Q: The target is Photosystem II assembly factor lipoprotein Psb27, from Thermosynechococcus vestitus.

Target sequence: CANVPTGLTGNFREDTLALISSLREAIALPENDPNKKAAQAEARKKLNDFFALYRRDDSLRSLSSFMTMQTALNSLAGHYSSYPNRPLPEKLKARLEQEFKQVELALDREAKS

Starting minibinder: SLNGSILYRIILYKTKKGWRLIIIGFLEDKGKKYEKAFILDFPFKPSDKQIKLQASAAKDLIEDYLENR

All structures and binding effects here come from computation, not measurement. What does the binder replacement Phe44Arg do?

A: It is predicted to bind slightly better and becomes the baseline. The loop phenylalanine lies against the target's Arg56, Asp58 and Arg61. Arginine still touches Arg61 and forms a salt bridge with Asp58, which probably suits this charged patch.

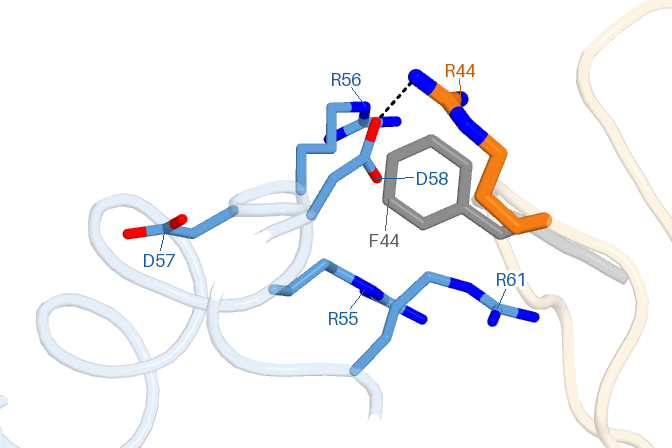
Phe44Arg near target Arg56, Asp58 and Arg61, with the old side chain gray, the new one orange and target residues blue. Dashes in these pictures mark polar contacts in a single prediction; the text counts only contacts that most of the models share.

Q: What about Ala58Lys, in the binder's helix?

A: This design is predicted to bind far worse, so alanine stays. Alanine has no steady contact, whereas lysine reaches target Thr71, Asn74 and Ser75. However, backbone hydrogen bonds to target Arg55 and Arg61 disappear, suggesting that fitting lysine in here disturbs the interface elsewhere.

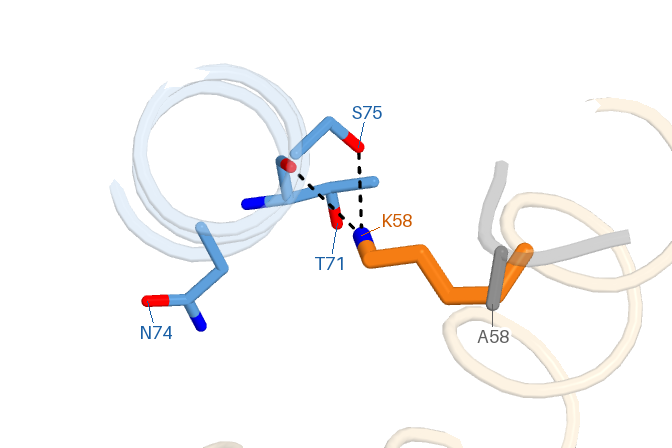
Ala58Lys with target Thr71, Asn74 and Ser75.

Q: And Gln54Glu + Lys59Met?

A: The pair is predicted to bind slightly better, and both carry forward. Like glutamine, glutamate hydrogen-bonds to target Thr71 and Asn74, though no longer to the Thr71 backbone. Binder position 59 has no steady contact either way. Neither helix replacement can be credited alone.

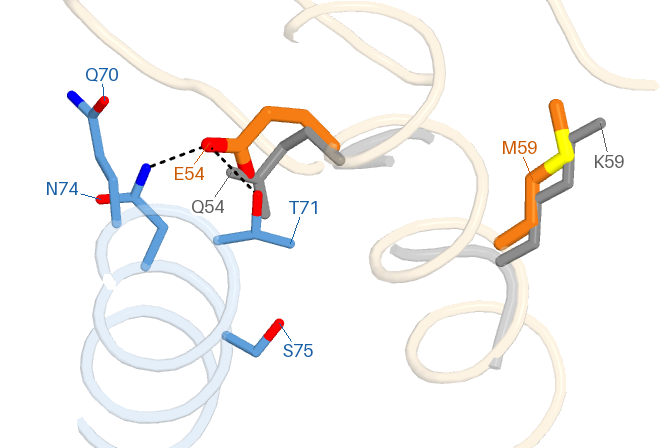
Gln54Glu + Lys59Met with target Gln70, Thr71, Asn74 and Ser75.

Q: What happens with Glu54Asp?

A: Predicted binding is about the same, and glutamate stays. The shorter aspartate loses target Thr71 but keeps the hydrogen bond to Asn74, so reaching Thr71 from here seems dispensable.

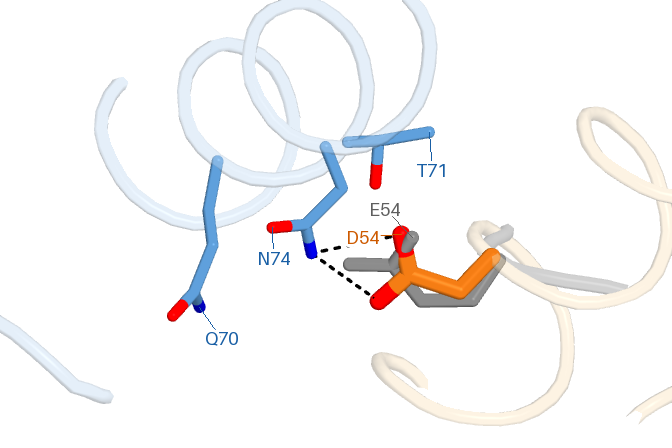
Glu54Asp with target Gln70, Thr71 and Asn74.

Q: How does Arg44Ser fare?

A: It is predicted to bind about as well as the baseline, which keeps arginine. Serine touches target Arg61 but gives up the Asp58 salt bridge. It also removes a positive charge close to target Arg56, which may offset that loss.

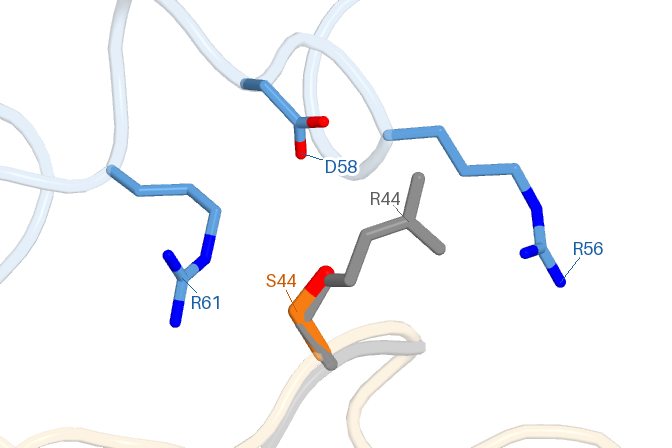
Arg44Ser with target Arg56, Asp58 and Arg61.

Q: What does Gln50Ile + Tyr65Gly do?

A: The design is predicted to bind far worse and is dropped. In the baseline's helix, Gln50 hydrogen-bonds to target Thr71 and the Met67 backbone, while Tyr65 rests against target Tyr83. Isoleucine cannot make those bonds and glycine has no ring, but the modelled placement is too uncertain to describe new contacts.

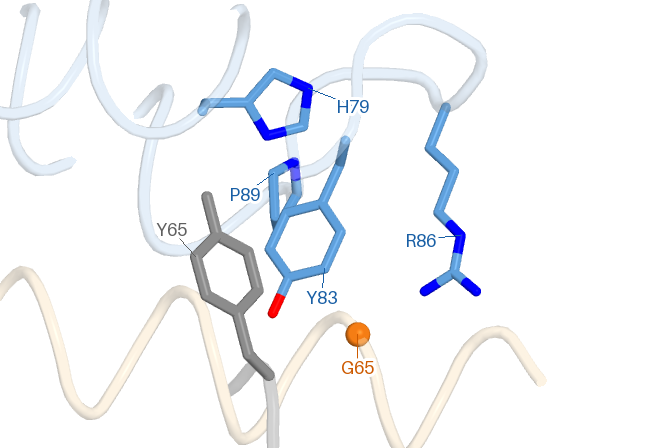
Tyr65Gly with target His79, Tyr83, Arg86 and Pro89.

Q: And Gln50Val + Tyr65Phe, at the same positions?

A: This pair is predicted to bind worse, so the baseline holds. Valine still touches target Met67 and phenylalanine still meets target Tyr83, but glutamine's hydrogen bonds are gone. Their loss or the missing tyrosine hydroxyl could be responsible.

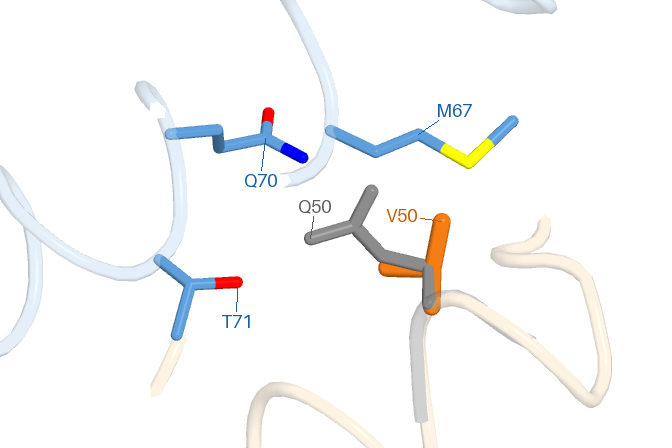
Gln50Val with target Met67, Gln70 and Thr71.

Q: What about Asp41Trp, on the binder's third strand?

A: Predicted binding hardly changes, and aspartate stays. Aspartate only grazes target Arg55, while tryptophan lies against Arg55 and Arg56 and adds a backbone hydrogen bond to Arg55. The contacts do not explain why this brings no gain.

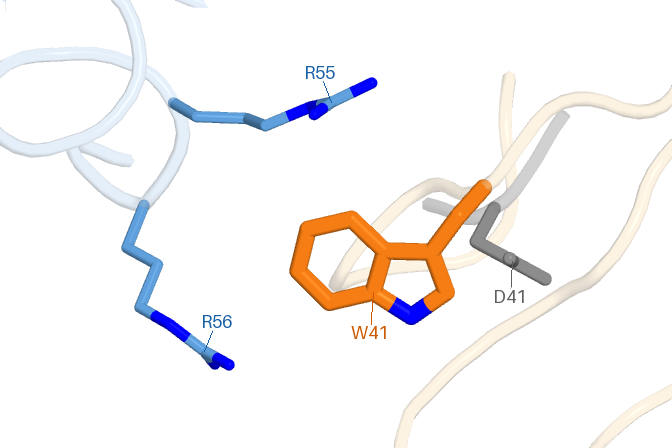
Asp41Trp with target Arg55 and Arg56.

Q: How does Asn68Trp compare?

A: It comes out level in predicted binding and is not kept. Near the helix's end, tryptophan rests on target Arg86, which asparagine scarcely reaches. This contact may be too peripheral to matter.

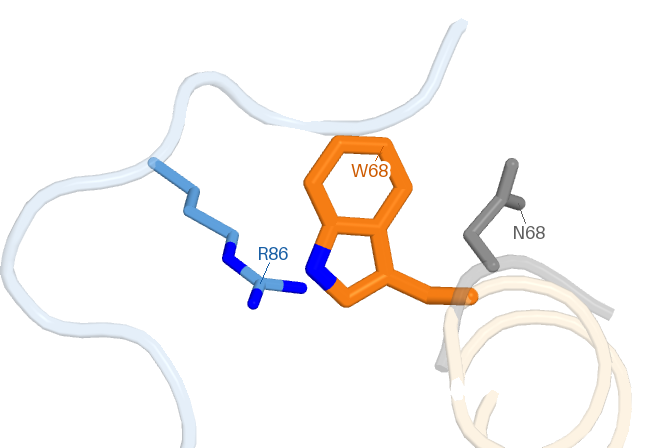
Asn68Trp with target Arg86.

Q: What comes of Leu53Lys?

A: With lysine, the design is predicted to bind far worse, so leucine remains. This helix leucine touches target Met67 and Thr71; lysine retains only Thr71, and the binder's loop loses contacts with target Arg61. A charge may be poorly tolerated beside the nonpolar methionine.

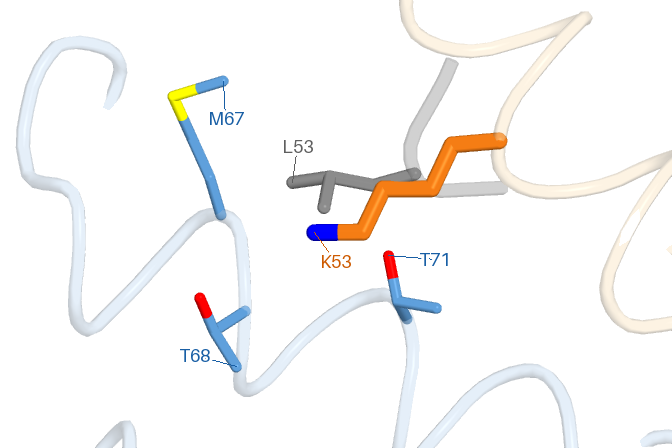
Leu53Lys with target Met67, Thr68 and Thr71.

Q: And Ser56Gln + Ala57Gln?

A: Together they are predicted to bind far worse, and neither is kept. Binder position 56 loses its hydrogen bond to target Arg95. Position 57 still touches Arg95 and gains hydrogen bonds to it and target Glu99, but the binder shifts and loses contacts with target Arg61 and Ser82. This stretch of helix may lack room for one or both larger side chains.

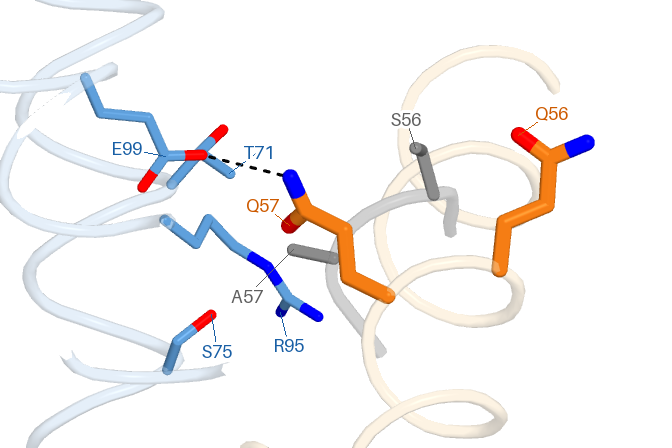
Ser56Gln + Ala57Gln with target Thr71, Ser75, Arg95 and Glu99.

Q: What does Pro43Gln + Asp60Tyr give?

A: A design predicted to bind far worse, which is set aside. In the loop, glutamine keeps proline's contact with target Arg56 but loses Arg55. In the helix, tyrosine leans on target Arg95 but forfeits aspartate's salt bridges to Lys91 and Arg95. Lost charge pairing is a plausible cause, though so is a looser loop.

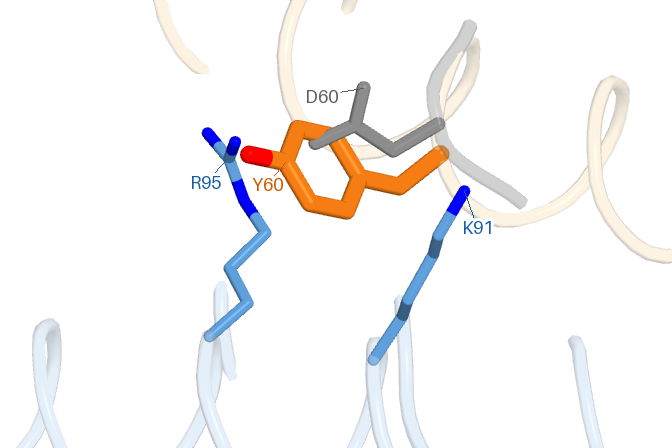
Asp60Tyr with target Lys91 and Arg95.

Q: How about Leu53Asn?

A: Binding is predicted to be much the same, and leucine stays. Like lysine, asparagine keeps target Thr71 and loses Met67. That lost contact alone therefore cannot explain the lysine result; its charge or length is the likelier problem.

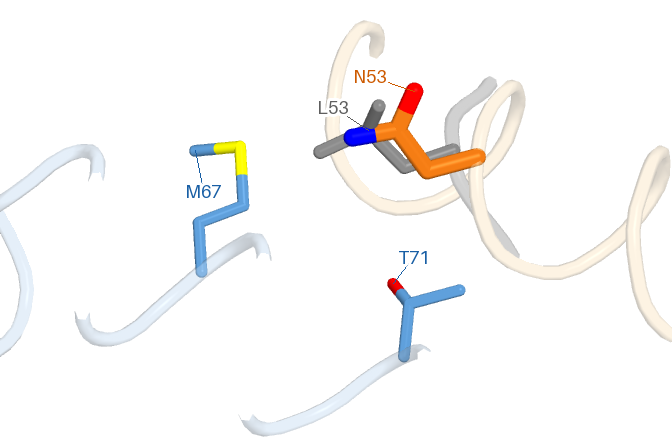
Leu53Asn with target Met67 and Thr71.

Q: What happens with Lys45Trp?

A: There is no real change in predicted binding, so lysine remains. Both residues hydrogen-bond to target Arg61 through the binder's loop backbone, which probably makes the side chain less important.

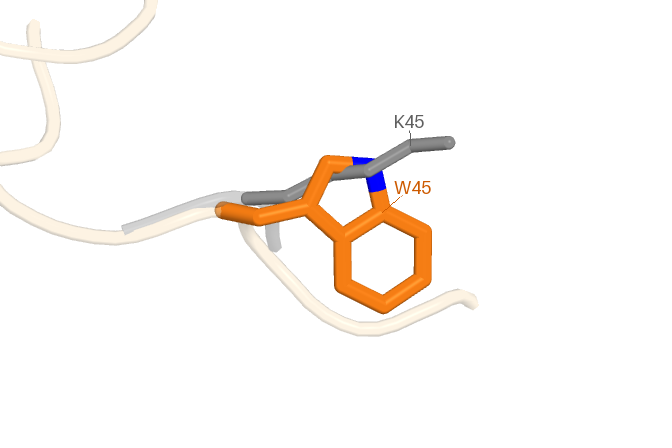
Lys45Trp, with no target residue near enough to draw.

Q: And Phe38Thr + Asp60Trp?

A: This combination is predicted to bind far worse and is discarded. On the strand, threonine loses phenylalanine's contact with target Gly78. Tryptophan lies against target Lys91 and Arg95 without aspartate's salt bridges. That again suggests the acid matters, though neither trial changes it alone.

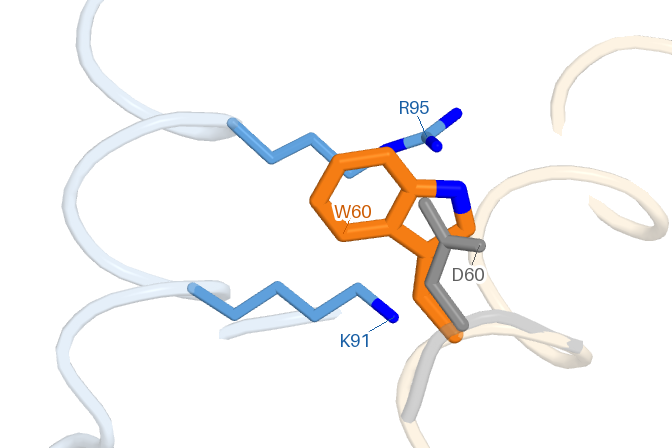
Asp60Trp with target Lys91 and Arg95.

Q: What does Asp64Tyr do?

A: It is predicted to bind better and joins the baseline. Both residues at this helix position touch target Pro89, so no new partner explains the gain. An aromatic face may suit proline's nonpolar ring better than a carboxylate does.

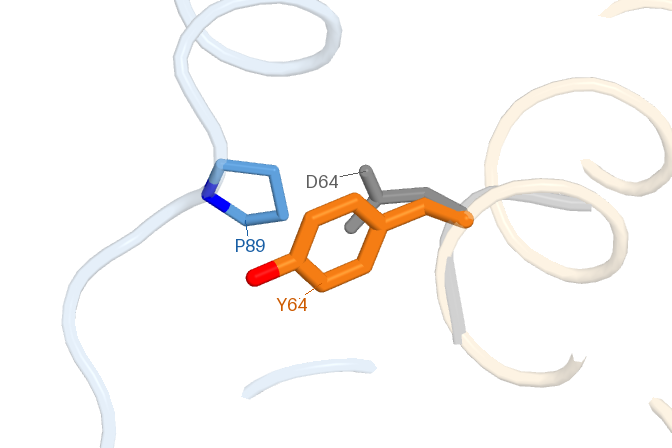
Asp64Tyr with target Pro89.

Q: How does Ala58Lys fare on this baseline?

A: Here it is predicted to bind better, and it is kept. Where alanine has no steady partner, lysine again hydrogen-bonds to target Ser75 and the Thr71 backbone and lies against Asn74 and Ser75. This time the loop's bond to target Arg61 survives.

The baseline has acquired Glu54, Met59 and Tyr64 since the earlier trial. Binder Glu54, one helical turn away, may balance lysine's charge and free the target backbone site that Gln54 occupied, but no trial isolates this.

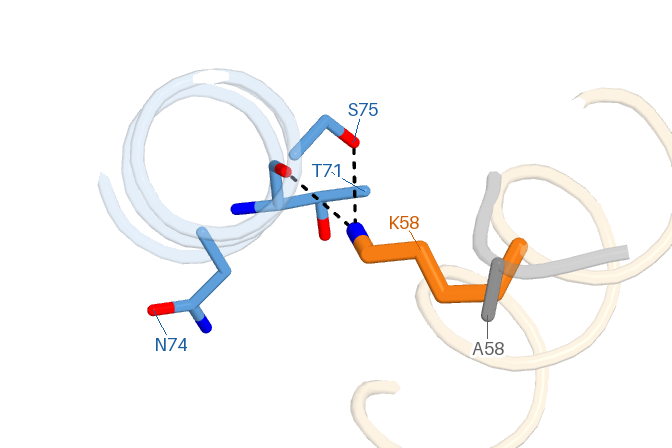
Ala58Lys with target Thr71, Asn74 and Ser75.

Q: What about Asp41Tyr + Gln50Val?

A: The pair is predicted to bind about as well, leaving the baseline unchanged. Tyrosine turns a glancing contact with target Arg55 into a fuller one and hydrogen-bonds to Arg56. Valine touches target Met67 but lacks glutamine's hydrogen bonds. A gain may cancel a loss, or both replacements may matter little here.

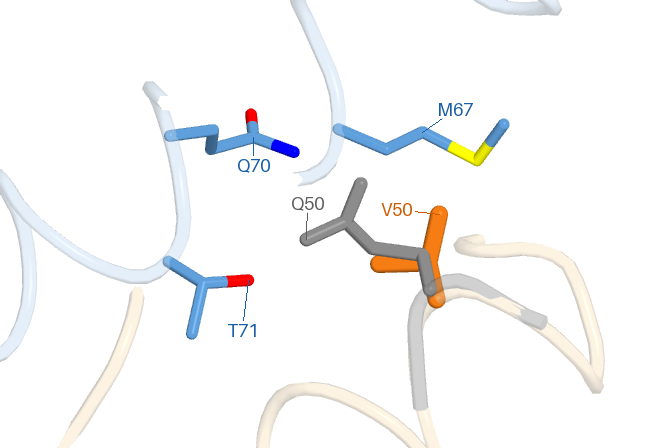
Gln50Val with target Met67, Gln70 and Thr71.

Q: And Lys58Gln?

A: The glutamine version is predicted to bind worse, so lysine stays. Glutamine holds on to target Ser75 but loses Asn74 and the Thr71 backbone, suggesting that lysine's reach or charge is useful here.

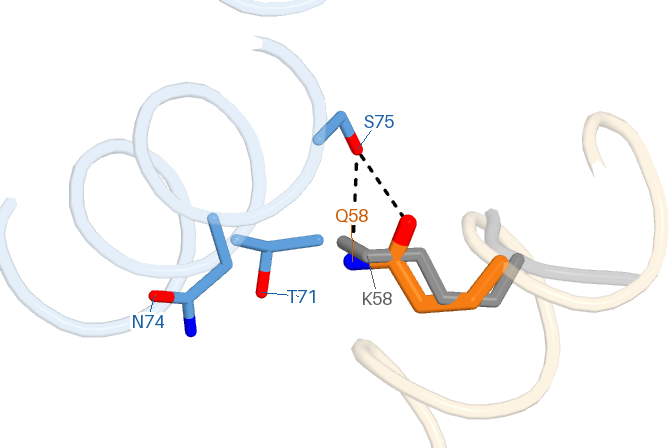
Lys58Gln with target Thr71, Asn74 and Ser75.

Q: Which design is best overall?

A: The one carrying Phe44Arg + Gln54Glu + Ala58Lys + Lys59Met + Asp64Tyr. It is predicted to bind far better than the start, with a confidently modelled interface.

Final sequence: SLNGSILYRIILYKTKKGWRLIIIGFLEDKGKKYEKAFILDFPRKPSDKQIKLEASAKMDLIEYYLENR

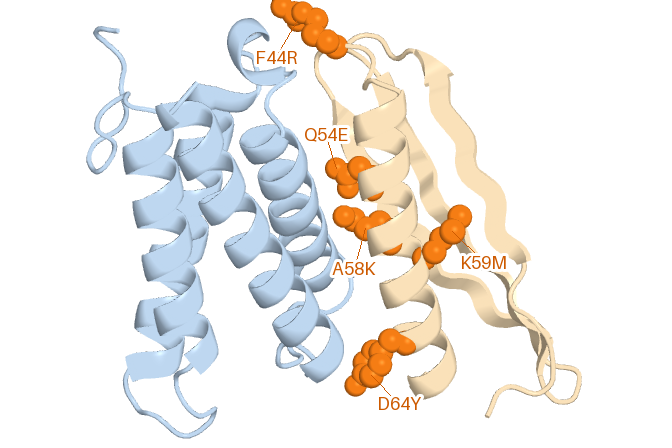
The final complex, with the target pale blue, the binder pale orange and side chains that differ from the start as orange spheres.

Q: What does this target want from a binder?

A: The predictions favor a helix that offers polar Gln50, Glu54 and Lys58 to the target's Thr71, Asn74 and Ser75, although lysine helps only on the later baseline. Further along, they favor an acid at binder position 60 facing target Lys91 and Arg95, nonpolar Leu61 against target Leu92, and aromatic Tyr64 and Tyr65 around target Pro89 and Tyr83. Outside the helix, binder Phe38 covers target Gly78, Pro43 meets target Arg55 and Arg56, and position 44 accepts arginine or serine.

They disfavor lysine at binder position 53 and, judging only from paired replacements, enlarging positions 56 and 57, trading Asp60 for an aromatic residue, or losing Gln50 and Tyr65 together. Tryptophan at binder position 41, 45 or 68 brings no predicted gain.